Single edits to a nanobody against a Mycoplasma protein

The target is a putative plasmid replication protein from Mycoplasma.

Target sequence: MSWQTSKQKEWCVISYPGESEHLDWKERLSKLPFIVKVATIIHDKDLDKNGNLKKLHRHSILCFEKDVDYTTAKTIIKQIFNIELIQPVYSIKKYYQYFTHSNQPNKFQYNSSKIEHLNGFNITEYR

Starting nanobody, numbered sequentially along the chain: QVQLVESGGGLVQAGGSLRLSCAASGFTDDDYSTYWYRQAPGKEREWVAAINWYGDTTEYADSVKGRFTISRDNAKNTVYLQMNSLKPEDTAVYYCYVINEGEYWGQGTQVTVSA

The predicted pose of the binder on its target:
Amino acid sequence: MSWQTSKQKEWCVISYPGESEHLDWKERLSKLPFIVKVATIIHDKDLDKNGNLKKLHRHSILCFEKDVDYTTAKTIIKQIFNIELIQPVYSIKKYYQYFTHSNQPNKFQYNSSKIEHLNGFNITEYR
Amino acid sequence: QVQLVESGGGLVQAGGSLRLSCAASGFTDDDYSTYWYRQAPGKEREWVAAINWYGDTTEYADSVKGRFTISRDNAKNTVYLQMNSLKPEDTAVYYCYVINEGEYWGQGTQVTVSA
């Protein structure tokens, strides 16, 4: 029994550039035998609750062409980003807004130009 | 250290309500998702509800939709599960589960729904 969710197309991962993240993650993505659309942003200016700089990290939304279960998504995303702790995305629009913190007015605001879109990711396709 | 404490479980008659709490401590940021799971005796642990950090998006298992509501109070670092119209099949130990850089489980709180 899946303990996370039923099947869906939309998943997310937080990865750590310069630490555990594969240096060649974009090449790994491009070599998949199917298309996964990706929106991604590095956060390098976030503060924790104590006002200390948080560790540099990457937020990524991955949209598969067909619904996949947790185990399948986890296997594929681990191959790309070297991270096992993945989560379903229940609102791509809200998480995409979180990339810049536009929906988090008390946090550092990232410029939308920092968002990378791979394999034809287009936020206007989502509600 | 990171710690999750569930509370609010108990014995209730069918049709009744309970509100569970999951209080989190030891986290240095508030960017984490919280999930409720439950496990009845002799059964596998099953997902019940989720609330995530990006705009408090919520989702529910089909078996509880319309009866259970998950919510968050960030000021208290506490997530709630409001359980209405309880049924005997809701009887289980309820666990909160938090995920960010790591994953964490609470010790669980017993909910017993009598016919």

All structures and binding changes are computed from modeled interfaces, and none is measured.

The starting design is the baseline for the first step, Y54F. In CDR2, the binder's Tyr54 lies against the target's helical Lys94, Tyr95 and Tyr98 and hydrogen-bonds to the backbone of target Tyr90. In this binder, the edit is predicted to reduce binding sharply and is discarded. No reliable pose emerges, but the only group removed is the hydroxyl, which suggests that it matters here.

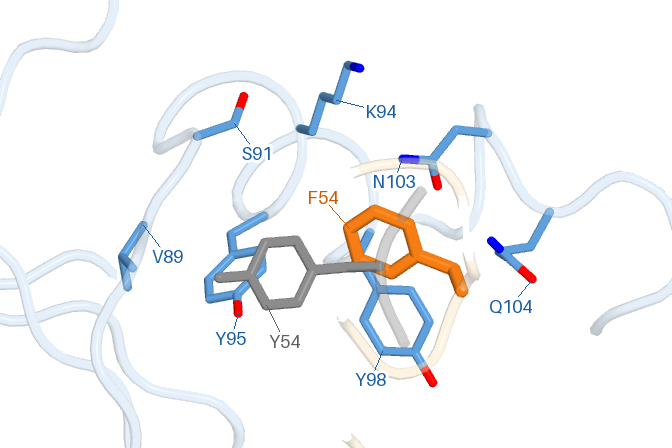
Y54F near target Lys94, Tyr95 and Tyr98, with the old side chain gray, the new one orange and target residues blue. The close-ups each come from a single predicted structure, whose polar contacts are dashed; a bond that most other predictions lack is treated as absent in the text.

W53L replaces a CDR2 tryptophan that rests against target Ile14, Tyr95 and Tyr98. With leucine, the binder is expected to bind far less tightly, so Trp53 stays. The new contacts are uncertain, though leucine probably covers too little of this hydrophobic patch.

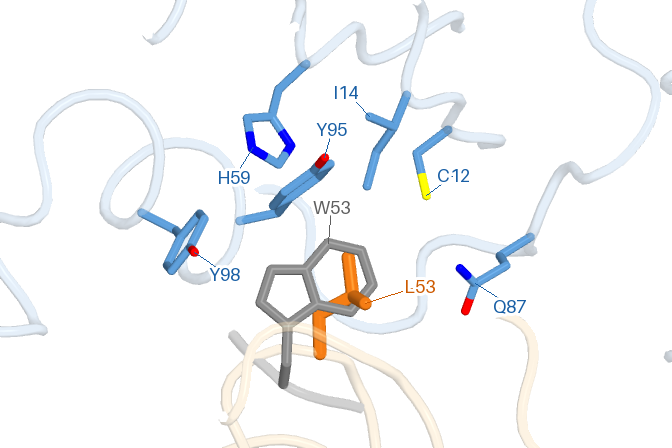
W53L overlaid on the baseline pose, with target Ile14, Tyr95 and Tyr98.

N100Y changes a CDR3 asparagine that only grazes target Leu85. When it is modeled, the complex is strongly destabilized, and the baseline stands. Without a dependable pose, crowding by the larger ring is only a possibility.

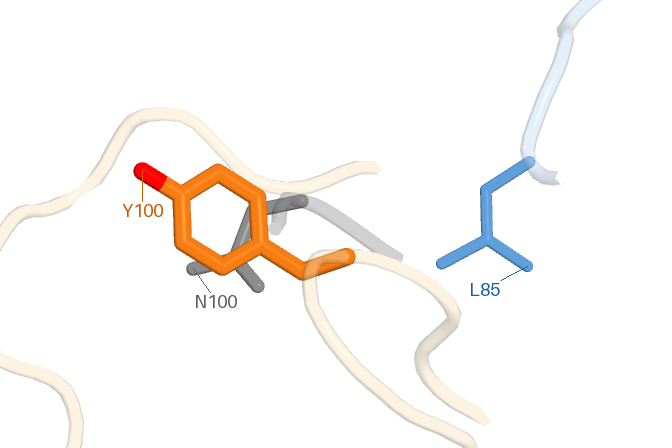
N100Y beside target Leu85.

E103I alters a CDR3 glutamate that leans on target Leu85. This variant is predicted to fall far short of the baseline and is dropped. Isoleucine would ordinarily suit a leucine neighbor, and no trustworthy contacts are available to explain the loss.

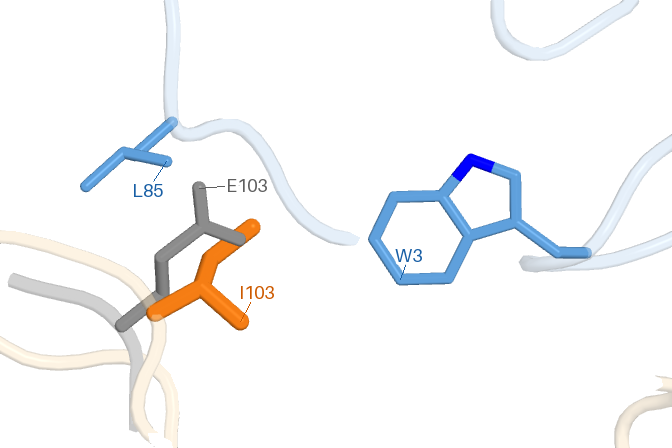
E103I overlaid on the baseline pose, with target Trp3 and Leu85.

D30P replaces a CDR1 aspartate that forms a salt bridge with target Lys107. According to the model, the edit likely diminishes binding greatly, so Asp30 remains. The pose is unresolved, but proline removes the charge and restricts the backbone, and either could contribute.

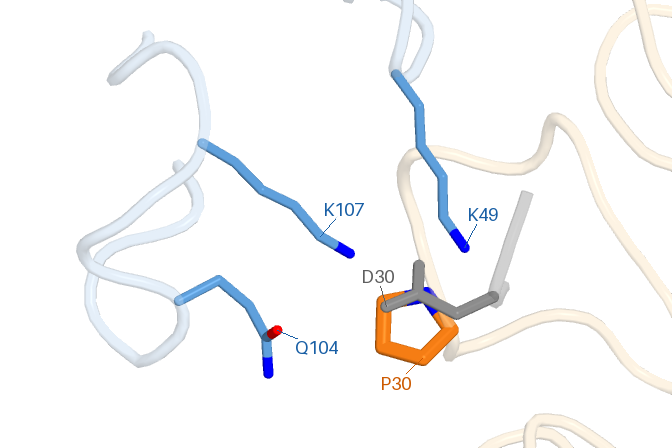
D30P with target Lys49, Gln104 and Lys107.

W53M returns to the tryptophan that contacts target Ile14, Tyr95 and Tyr98. The variant's predicted affinity is much lower than the baseline's, and it is set aside. It has no convincing placement, perhaps because a flexible hydrophobic chain cannot replace a broad, rigid ring.

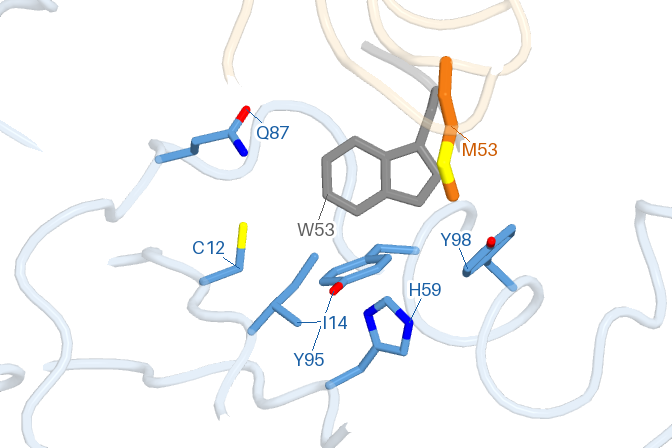
W53M overlaid on the baseline pose, with target Ile14, Tyr95 and Tyr98.

T57V edits a CDR2 threonine lying against target Tyr90 and Ser91. In this binder, valine greatly reduces computed binding and is not kept. Its contacts cannot be assigned, but the two side chains are similar in size, which points to a role for the threonine hydroxyl.

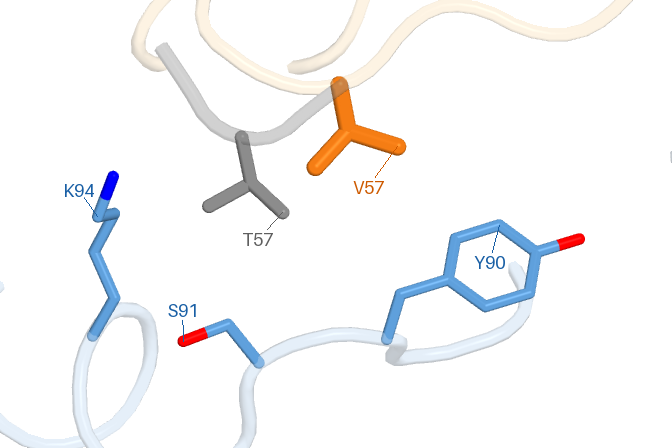
T57V with target Tyr90, Ser91 and Lys94.

A50L enlarges a CDR2 alanine that touches target Tyr90. With this edit, the binder is expected to bind much less tightly, so Ala50 stays. The model settles on no clear arrangement, possibly because leucine lacks room.

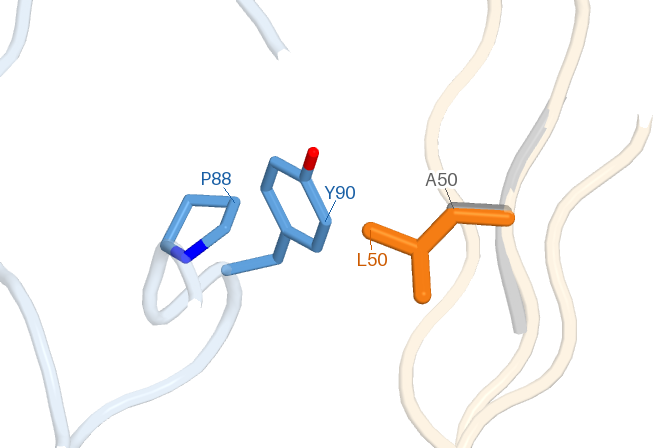
A50L overlaid on the baseline pose, with target Pro88 and Tyr90.

Y54L makes an aliphatic residue of the tyrosine that meets the target's Lys94, Tyr95, Tyr98 and Tyr90 backbone. The modeled complex is severely destabilized, and the edit is rejected. No firm pose results, and losing both ring and hydroxyl is a plausible cause.

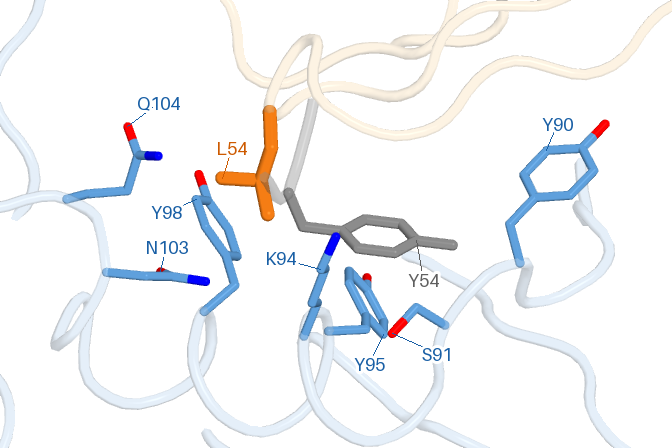
Y54L with target Tyr90, Lys94, Tyr95 and Tyr98.

G55H adds a side chain to a CDR2 glycine in marginal contact with target Lys94, Asn103 and Gln104. In the prediction it underperforms the baseline by a wide margin and is dropped. The histidine's contacts are unknown, but the loop may need glycine's small size or backbone freedom.

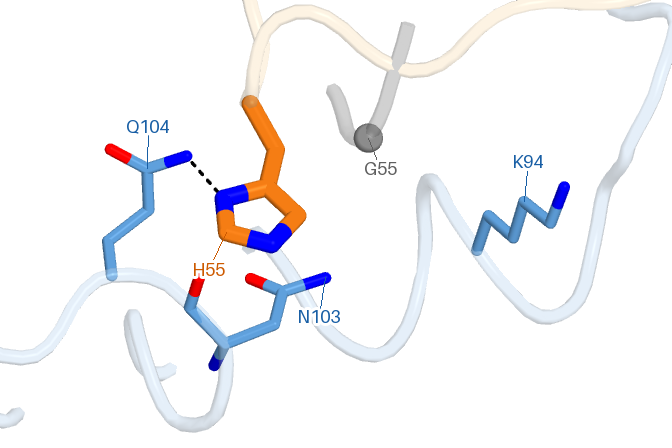
G55H with target Lys94, Asn103 and Gln104.

D29S changes a CDR1 aspartate that lies against target Lys54 and pairs with its charge. The model indicates that this likely weakens binding considerably, so Asp29 is retained. The bound geometry is unclear, though neutral serine presumably cannot make up for the salt bridge.

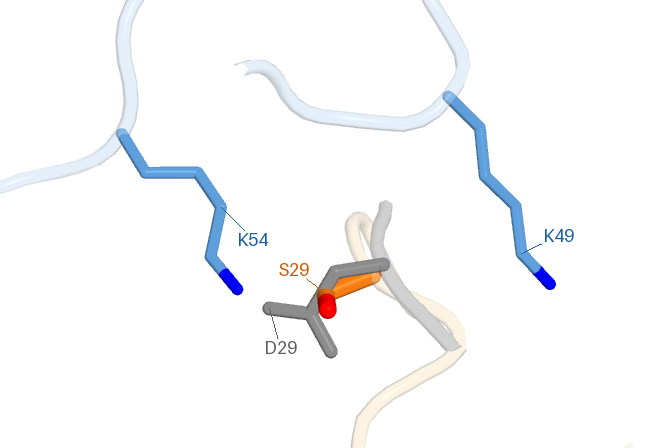
D29S overlaid on the baseline pose, with target Lys49 and Lys54.

I99Y replaces a CDR3 isoleucine seated against target Leu85 and Gln87. Computed affinity is far below that of the baseline, which stands. No credible pose is found, and tyrosine may simply be too long for the site.

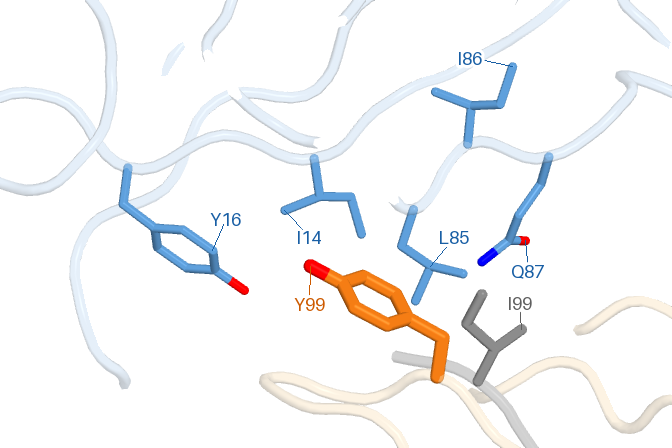
I99Y with target Tyr16, Leu85 and Gln87.

Y54K puts a positive charge where the binder's tyrosine contacts the target's Lys94, Tyr95, Tyr98 and Tyr90 backbone. The edit is predicted to reduce binding steeply and is discarded. Its placement is uncertain, but repulsion from target Lys94 could add to the cost of removing tyrosine.

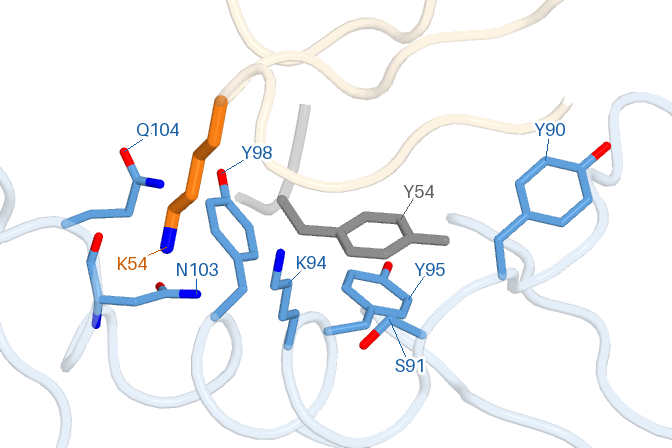
Y54K overlaid on the baseline pose, with target Lys94, Tyr95 and Tyr98.

Y54H offers the same target residues a smaller, polar ring. With histidine, the binder is expected to bind far less tightly, and Tyr54 stays. The pose is again unreliable. Taken together, the replacements suggest that this baseline needs both the tyrosine ring and the hydroxyl at its tip.

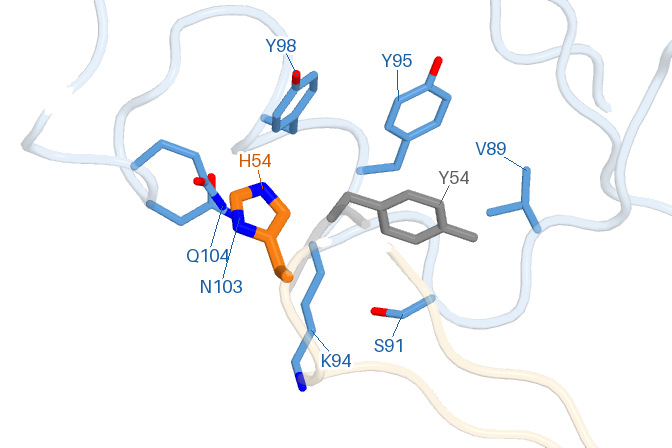
Y54H overlaid on the baseline pose, with target Lys94, Tyr95 and Tyr98.

W53E substitutes an acid for the tryptophan beside target Ile14, Tyr95 and Tyr98. When modeled, the complex is greatly destabilized, leaving the baseline unchanged. No contacts can be trusted. Burying a charge may be costly, but loss of the large ring is what this edit shares with W53L and W53M.

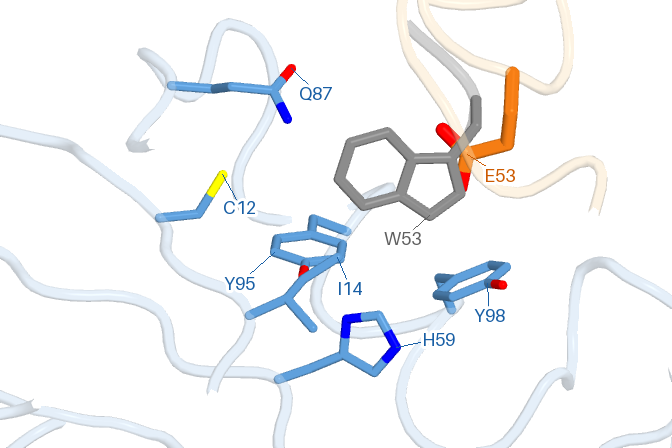
W53E overlaid on the baseline pose, with target Ile14, Tyr95 and Tyr98.

N52F changes a CDR2 asparagine that scarcely reaches target Tyr90. The variant is predicted to outperform the baseline by a wide margin and becomes the new baseline. Phe52 packs against target Tyr90, and burying more of that aromatic surface probably explains the gain. Elsewhere, binder Trp47 gains contact with target Ser2, while binder Tyr37 loses its packing against target Trp3. Binder Tyr54 also gives up its hydrogen bond to the target's Tyr90 backbone, so that bond appears dispensable once Phe52 is present.

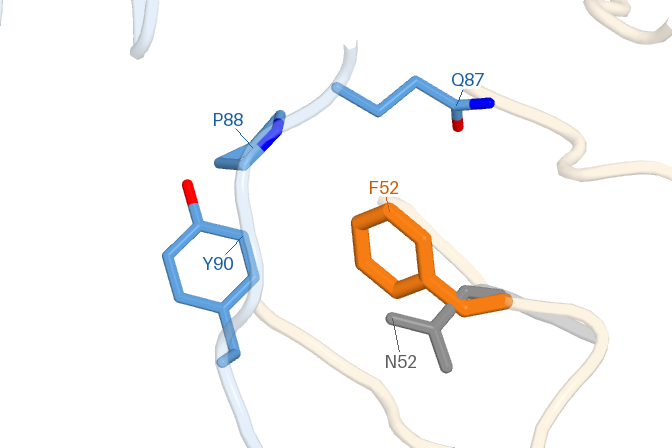
N52F with target Gln87, Pro88 and Tyr90.

D31Q is made on the baseline carrying Phe52. In CDR1, Asp31 forms salt bridges with target Lys54 and Lys107 and both touches and hydrogen-bonds to target Tyr98, while sitting near the like charge of target Asp46. From what the model says, the edit likely enhances binding, and it joins the baseline. Gln31 hydrogen-bonds to target Lys54, His59 and Tyr98 and rests against that histidine. Relief of repulsion, together with these contacts, seems to outweigh the lost salt bridges. Binder Tyr37 regains its packing against target Trp3, and binder Trp47 leaves target Ser2.

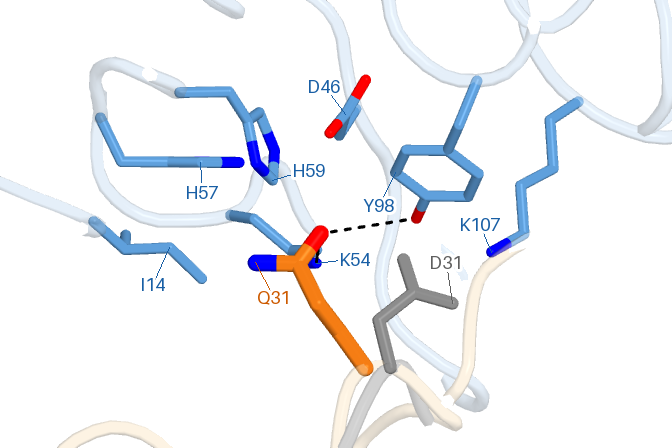
D31Q with target Asp46, Lys54, His59, Tyr98 and Lys107.

D29G, made with Phe52 and Gln31 in place, removes the side chain that touches target Lys54 and forms a salt bridge with it. Predicted affinity is much lower than the baseline's, so the edit is dropped. Gly29 makes no consistent target contact. Hydrogen bonds from binder Thr28 to the target's Lys49 backbone and from binder Gln31 to target Lys54 disappear, as does the packing of binder Thr57 against target Tyr90. Binder Asp30 now pairs with target Lys54, and binder Trp53 and Tyr97 contact target Gln87 and Trp3, respectively, apparently without compensating. As with D29S, the missing carboxylate is a likely cause, and glycine may also loosen the loop.

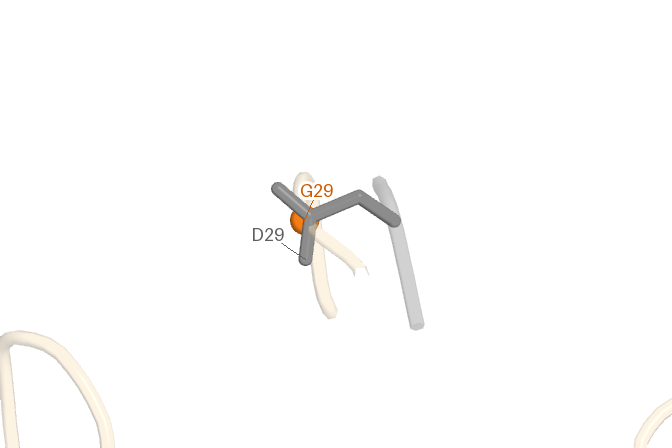
D29G with the previous binder overlaid on the new pose and no target residue near enough to be drawn.

The best design overall carries N52F and D31Q. It is predicted to bind far better than the starting nanobody, with a confidently modeled interface.

Final sequence: QVQLVESGGGLVQAGGSLRLSCAASGFTDDQYSTYWYRQAPGKEREWVAAIFWYGDTTEYADSVKGRFTISRDNAKNTVYLQMNSLKPEDTAVYYCYVINEGEYWGQGTQVTVSA

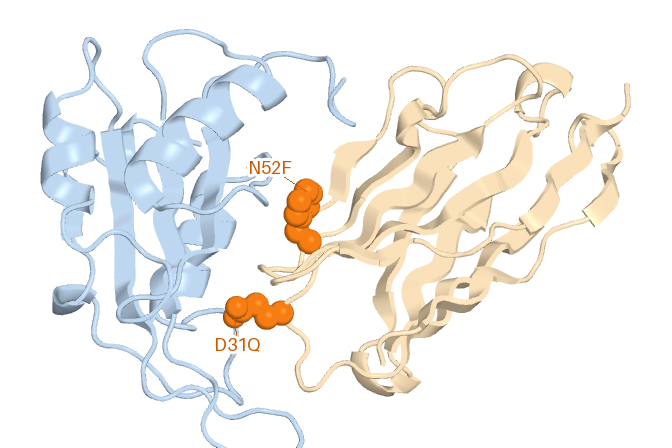
The whole final complex, with the target pale blue, the binder pale orange and the N52F and D31Q side chains as orange spheres.

Against this target, the predictions favor an aromatic CDR2, with Phe52 against target Gln87 and Tyr90, Trp53 against target Ile14, Tyr95 and Tyr98, and Tyr54 along the target helix bearing Lys94. In CDR1, they favor aspartates at positions 29 and 30, facing target Lys54 and Lys107, but a neutral hydrogen-bonding glutamine at position 31, near target Asp46. Binder Ser33 and Tyr35 hydrogen-bond to target Gln87, and binder Glu101 pairs with target Lys55, though no edit tests these contacts.

The predictions disfavor smaller or charged replacements for the binder's Trp53 and Tyr54, added bulk at its positions 50, 55, 99 and 100, and the nonpolar edits T57V and E103I. These cautions come from variants of the starting design that lack reliable poses, so their structural causes remain inferred.